The site on this bacterial MPN domain-containing protein posed a problem of mixed chemistry: a binder had to cover exposed hydrophobic side chains on two helices while accommodating basic residues along one edge and acidic residues along the other. All structures and binding changes described here came from computation, and none was measured.

Target sequence: MSQKILSFEAARVDTTLYVKDPKGQYVVASDEMIYMATRVAIERKYPQRTVINEPEIAADYFKNKLNGFEHEVFSIIFLDSQNKLIAYREMFNGTLTCASVYPREVVKAAISYNAAAVILAHNHPSGQPEPSKADEEITKCLKEALDLIDVRVLDHIIVGGNTTKSMAAMGLI

Starting binder: GRRRRFSEVVFLVLEVLLELLVDKGDRLPFDPDDPENYEEFKELLREFIKEAIQGDGDPETIRRVARKIKRLLRR

In silico complex, binder last:
Amino acid sequence: MSQKILSFEAARVDTTLYVKDPKGQYVVASDEMIYMATRVAIERKYPQRTVINEPEIAADYFKNKLNGFEHEVFSIIFLDSQNKLIAYREMFNGTLTCASVYPREVVKAAISYNAAAVILAHNHPSGQPEPSKADEEITKCLKEALDLIDVRVLDHIIVGGNTTKSMAAMGLI
Amino acid sequence: GRRRRFSEVVFLVLEVLLELLVDKGDRLPFDPDDPENYEEFKELLREFIKEAIQGDGDPETIRRVARKIKRLLRR
């Protein structure tokens, strides 16, 4: 019960969001519209050049970027040599395997951004953030490819709803 | 196994590096109508492939080649 922001007044605030439809009428925002707004909002919290050197920052960023998808989305944060945020990219959709993740596109992006490091992430629509064996294989494949161009893979964050797992913290990277 | 998997990653990275060089043709001597530009590009590719092949997929050799390419791409 010791929630940081628990106040009786804050809990009573109606947080229903509305959007203006093409006819000019305000309707209740769909869950998808709320997720889209959240993905934009997280960029205000962590703008470009934010130092991302703590697992909690990366987890917070990816949770807000990847929550709400009904399929697996693989994404990457690209970092410079001082671990400052260069860019965030959604790279692939659908079932994630080494063959479907397309390491060539990840290598191309890392070079294009002149990245020194990356943080990988994807979501599990099931809501369970536990890494699979396939996740370990994808991570190993990408780490091997990126190592050849002097780009470090710092972590792979698995998003399961409001929870995350860090493969680095689990010793899987 | 082990050698085959490493060779696949090496060839993938080499292919990407070559692709990026071709795509940056406006910064490289990549004009088939300019013979001197074409020869310079061919020499770069020859040296790139030679270092990659002589290293037998050795990661350090590939990193050296990648550093050269990344430097050219940043110009």

The 75-residue binder approached with its first and third helices; every residue numbered above 100 belongs to the target. In helix 1, Val9 and Val13 lay against Ala145, Leu12 and Val16 against Arg104, and Leu20 against Lys108 and Ile111. Helix 3 covered Leu148 and Ile149, with Arg63 and Arg67 pairing with Asp147 and Asp150.

## Variant 1: positions 9 and 16

The pair p.Val9Leu/p.Val16Ala was predicted to weaken binding greatly relative to the starting design. Val9 had rested on Glu144 and Ala145, and Val16 on Arg104, Val107 and Lys108. Leucine may have crowded the first spot, but no reliable bound arrangement emerged to show this.

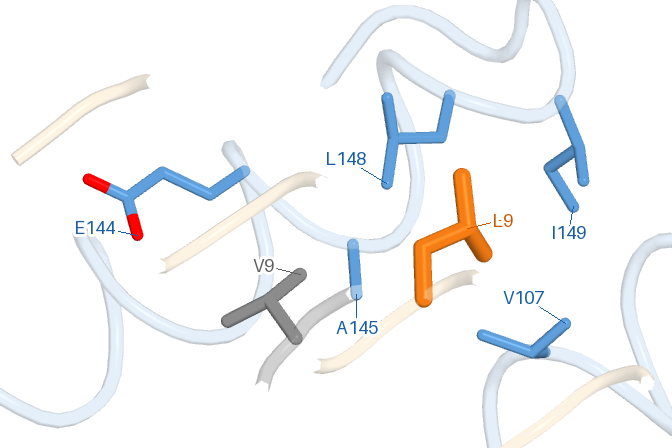
The p.Val9Leu site near Glu144 and Ala145, overlaid on the earlier pose, with the old side chain gray, the new one orange and target residues blue. Each close-up shows one of several predicted models, with close polar atoms joined by dashes; some don't hold up in repeat predictions, and the text doesn't count them.

## Variant 2: positions 16 and 70

Combining p.Val16Ala/p.Lys70Glu also weakened predicted binding sharply and left the docking uncertain. Lys70 had lain on Ile111 and hydrogen-bonded to the Ile149 backbone. Glutamate cannot donate that bond and might be repelled by Asp150, although the alanine's share remained unknown.

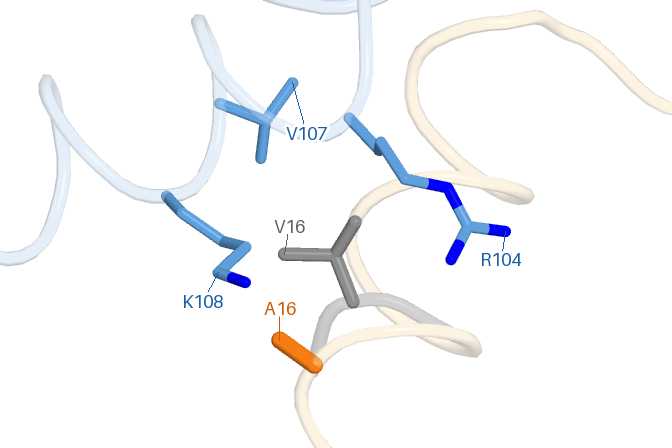
The p.Val16Ala site beside Arg104, Val107 and Lys108, overlaid on the earlier pose.

## Variant 3: positions 49 and 74

With p.Ile49Asp/p.Arg74His, binding was predicted to strengthen greatly, and this became the running best. Arg74 had touched only Asn114; histidine kept that contact, added Ser112 and hydrogen-bonded to the Ile111 backbone. Its compact polar ring probably suited this helix end. Position 49, in helix 2, made no lasting contact in either form, though an indirect contribution was possible.

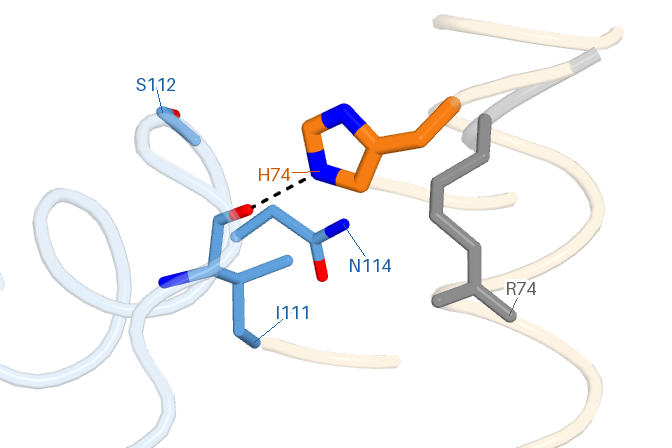
The p.Arg74His site with Ile111, Ser112 and Asn114.

## Variant 4: positions 15 and 62

The mutations p.Glu15Tyr/p.Ile62Val were predicted to weaken binding. Glu15, initially paired with Arg104, had no stable partner in the running best, and tyrosine found none. Valine still touched Leu148, while Arg63 stopped packing against Asp150. Thinner coverage of Leu148 or the lost negative charge may have mattered.

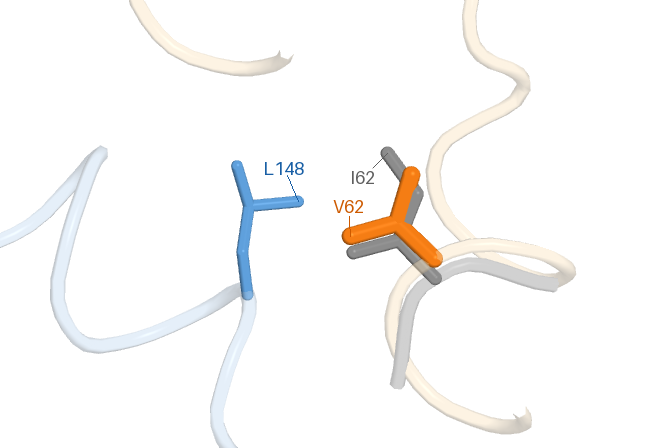
The p.Ile62Val site beside Leu148.

## Variant 5: positions 12 and 16

Introducing p.Leu12Gln/p.Val16Gly strengthened predicted binding, and both mutations joined the running best. Glutamine kept leucine's contacts with Pro103 and Arg104 and added a hydrogen bond to the Arg104 backbone. Glycine gave up valine's packing and only grazed Arg104 and Lys108.

Elsewhere, Val9 reached Cys141 and Glu15 settled against Arg104, although Glu19 neared the like-charged Glu105 and Arg63 lost its packing on Asp150. Helix 1 may have seated more closely. Evidently valine at 16 was dispensable, at least alongside Gln12.

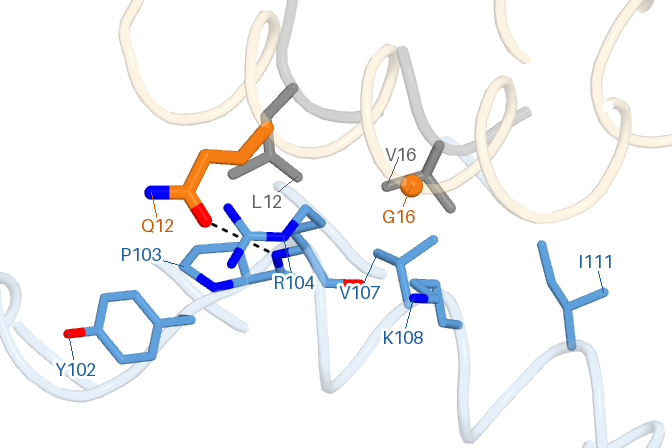
The p.Leu12Gln/p.Val16Gly sites with Pro103, Arg104, Val107 and Lys108.

## Variant 6: positions 19 and 67

For p.Glu19Asp/p.Arg67Val, the prediction was much weaker binding. Aspartate preserved Glu19's salt bridges to Arg104 and Lys108, whereas valine traded Arg67's bridge to Asp150 for contact with Ile149. The Arg63–Asp147 bridge and the packing of Pro59 and Ala66 also disappeared. New contacts from Arg5 and His74 apparently could not offset a loosened helix 3.

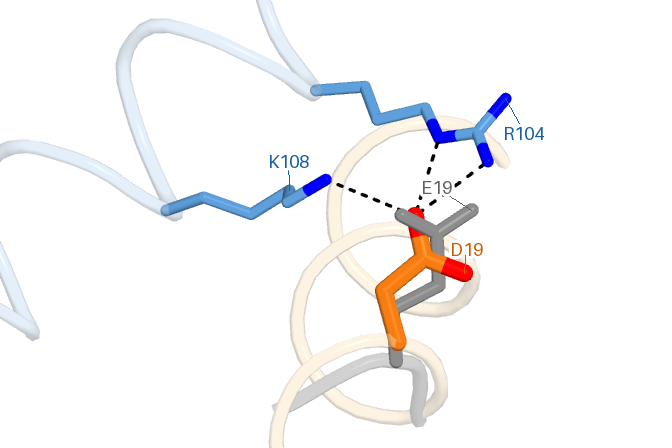
The p.Glu19Asp site with Arg104 and Lys108.

## Variant 7: positions 63 and 67

Binding was predicted to weaken with p.Arg63Lys/p.Arg67Val. Lysine still lay on Leu148 but lost both the salt bridge and the backbone hydrogen bond to Asp147, suggesting that charge alone could not replace arginine's reach and multiple donors. Valine had no consistent partner, so the Asp150 bridge went too, and Lys70 lost its packing on Ile149.

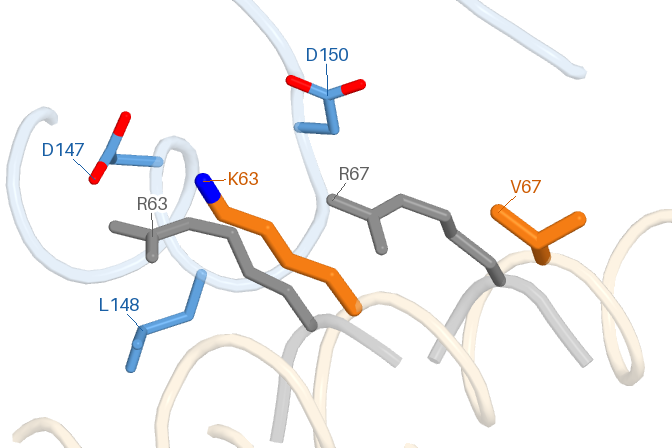
The p.Arg63Lys/p.Arg67Val sites with Asp147, Leu148 and Asp150.

## Variant 8: positions 4 and 19

The combination p.Arg4Glu/p.Glu19Asp left predicted binding essentially unchanged and was not retained. Loop position 4 never engaged the target steadily, and Asp19 again kept both salt bridges, although Ile62 slipped off Leu148. This tolerance pointed to the arginine replacement as the likelier problem in variant 6.

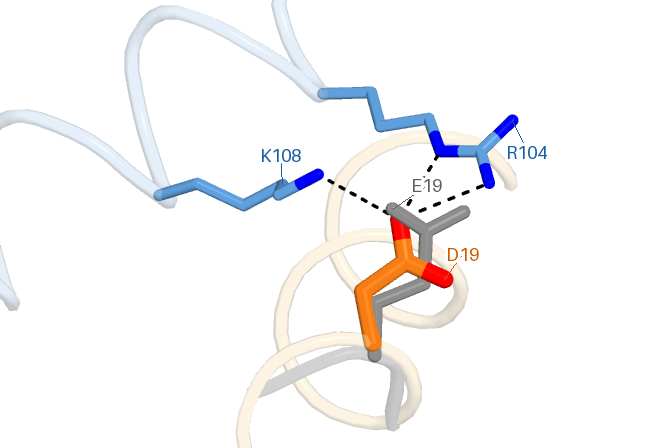
The p.Glu19Asp site facing Arg104 and Lys108.

## Variant 9: positions 59 and 63

The mutations p.Pro59Ala/p.Arg63Glu brought a large predicted weakening of binding. Both original residues had packed on Leu148, with Arg63 also holding Asp147; neither replacement maintained a contact. Ile62, Ala66 and Lys70 lost packing as well. Repulsion between the new glutamate and Asp147 plausibly pushed helix 3 away.

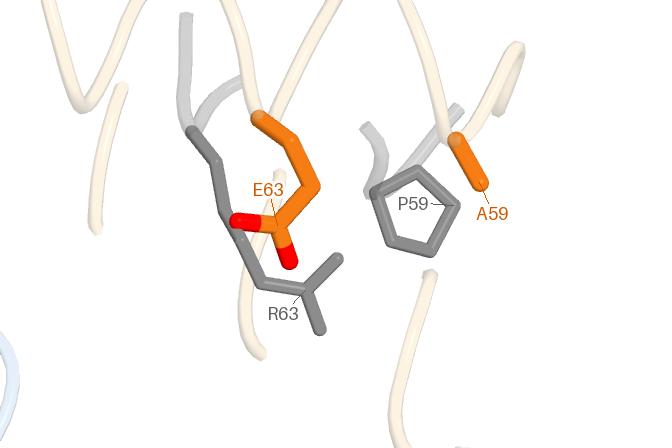
The p.Pro59Ala/p.Arg63Glu sites, with the old binder laid onto the new pose and no target residue near enough to draw.

## Variant 10: positions 15 and 73

Pairing p.Glu15Asp/p.Leu73Phe weakened binding in the prediction. Aspartate kept glutamate's packing and salt bridge with Arg104. Leu73 had only brushed Ile111, while phenylalanine lay against Ser112. These contacts offered no clear explanation for the decline.

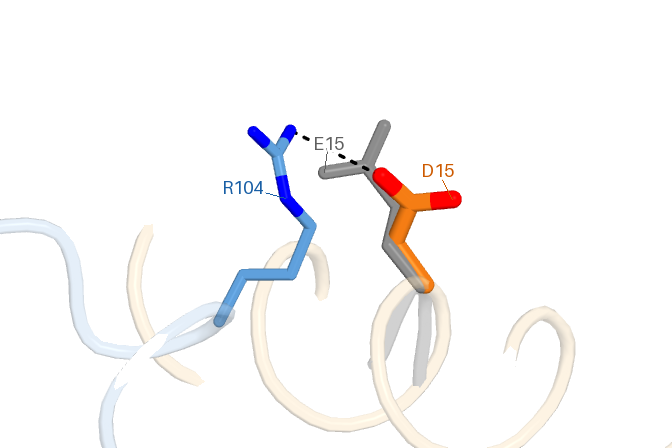
The p.Glu15Asp site beside Arg104.

## Variant 11: positions 20 and 70

With p.Leu20Trp/p.Lys70Asn, predicted binding weakened severely, and the complex could not be placed with confidence. Leu20 and Lys70 had both covered Ile111, also touching Lys108 and Ile149, respectively. Tryptophan may have been too bulky, and asparagine too short to reach the Ile149 backbone.

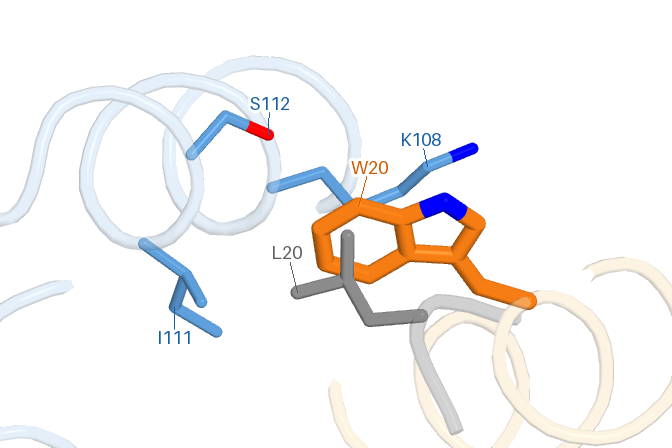
The p.Leu20Trp site with Lys108, Ile111 and Ser112.

## Variant 12: positions 20 and 63

The double mutation p.Leu20His/p.Arg63His was predicted to weaken binding drastically, again without a dependable pose. One histidine put a polar ring where leucine had covered Ile111. The other, shorter than arginine and mostly uncharged, was presumably a poor partner for Asp147. Either could have been responsible.

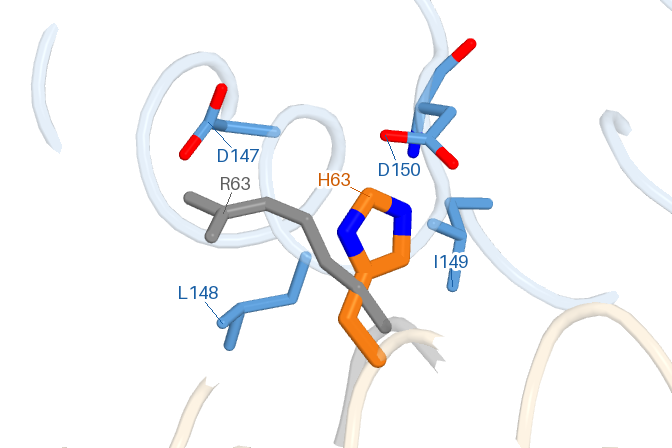
The p.Arg63His site near Asp147, Leu148 and Asp150, overlaid on the earlier pose.

## Variant 13: positions 13 and 67

Testing p.Val13Phe/p.Arg67Tyr gave weaker predicted binding. Phenylalanine kept valine's contact with Leu148 and exchanged Ala145 for Val107 and Ile149, while tyrosine found no substitute for the Asp150 bridge. Pro59, Ile62 and Ala66 all lost their packing, perhaps because the ring at 13 wedged helix 3 outward or because that helix had lost an anchor.

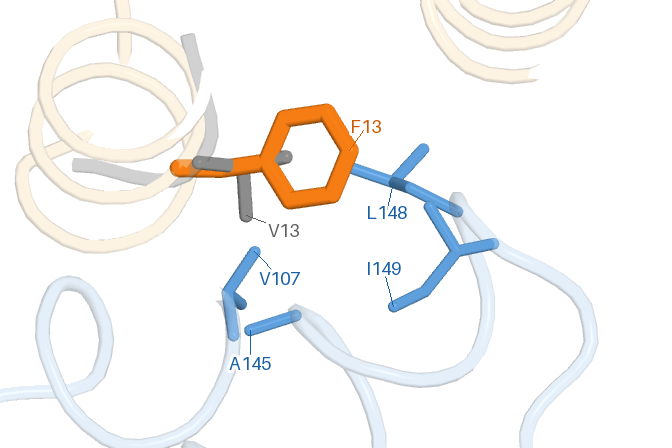
The p.Val13Phe site among Val107, Ala145, Leu148 and Ile149.

## Variant 14: positions 59 and 67

The pair p.Pro59Ser/p.Arg67Leu was predicted to weaken binding. Serine made only glancing contact with Leu148, where proline had packed, and leucine turned to Ile149 in place of Asp150. Leu73 and His74 gained packing on Ile111, but Ile62 and Ala66 lost theirs and the Arg63–Asp147 bridge broke. Added hydrophobic contact again seemed a poor exchange for charge pairing.

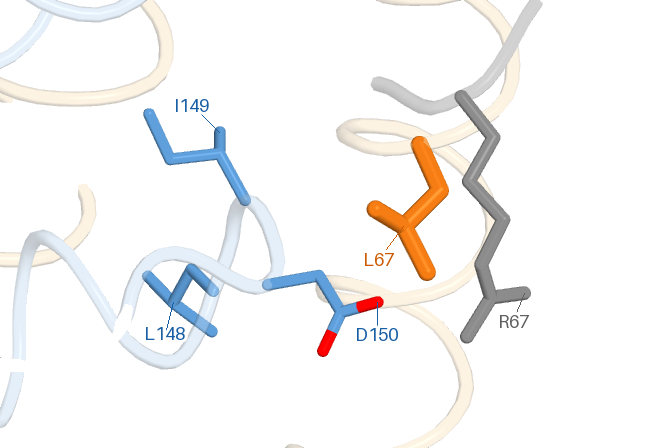
The p.Arg67Leu site with Leu148, Ile149 and Asp150.

## Variant 15: positions 67 and 70

For p.Arg67Leu/p.Lys70Phe, predicted binding was far weaker and the binder's placement unresolved. Neither new side chain could supply the Asp150 bridge or the hydrogen bond to Ile149. Because Leu67 had cost less in variant 14, losing Lys70 probably added to the damage.

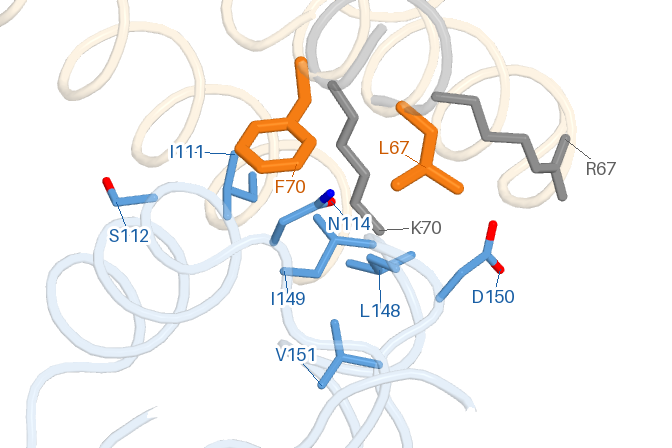
The p.Arg67Leu/p.Lys70Phe sites near Ile111, Ile149 and Asp150, overlaid on the earlier pose.

## Variant 16: positions 10 and 74

The mutations p.Val10Ala/p.His74Asn were predicted to weaken binding greatly. Position 10 was peripheral, skimming Leu148 before and after. Asparagine, however, kept none of histidine's contacts with Ile111, Ser112 and Asn114, and Pro59 and Ala66 lost packing even as Val13 and Leu17 reached Val107. Together with variant 3, this suggested that the histidine ring helped secure helix 3.

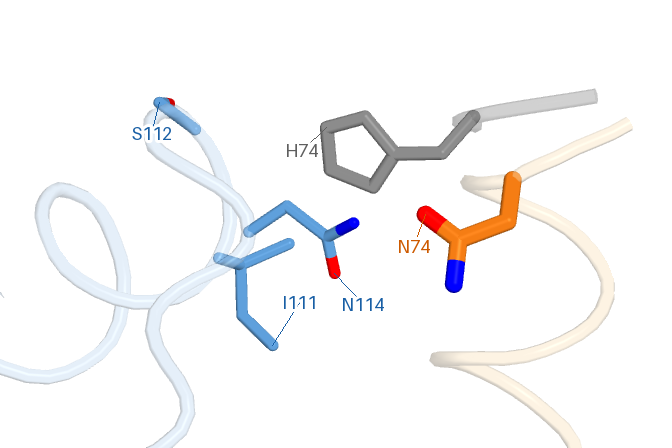
The p.His74Asn site with Ile111, Ser112 and Asn114.

## The final design

The overall best was variant 5, carrying p.Leu12Gln/p.Val16Gly/p.Ile49Asp/p.Arg74His. Its interface was confidently modelled, and it was predicted to bind far more strongly than the starting design.

Final binder: GRRRRFSEVVFQVLEGLLELLVDKGDRLPFDPDDPENYEEFKELLREFDKEAIQGDGDPETIRRVARKIKRLLHR

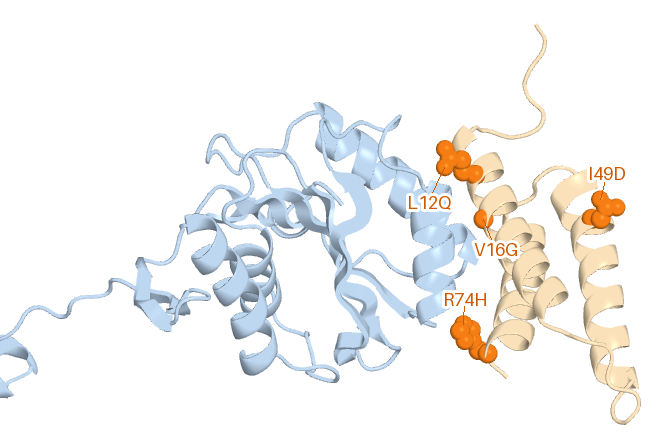
The final complex, with the target pale blue, the binder pale orange and side chains differing from the start as orange spheres.

## What the target wants

Since mutations came in pairs, individual preferences remained inferences. The predictions favored modestly sized nonpolar residues over the hydrophobic center: Val9 and Val13 at Ala145, Leu20 at Ile111, and Pro59, Ile62 and Ala66 along Leu148 and Ile149. At the basic edge they favored Gln12 together with Gly16, and acidic residues at 15 and 19, with either glutamate or aspartate tolerated at 19.

Along helix 3, they favored arginines at 63 and 67 for Asp147 and Asp150, plus Lys70 and His74 for hydrogen bonds to the target backbone. Every variant replacing one of those four in the running best was predicted to bind more weakly. The changes to avoid were acids facing the acidic edge, hydrophobic substitutes for those polar anchors, and aromatic rings at 13 or 20.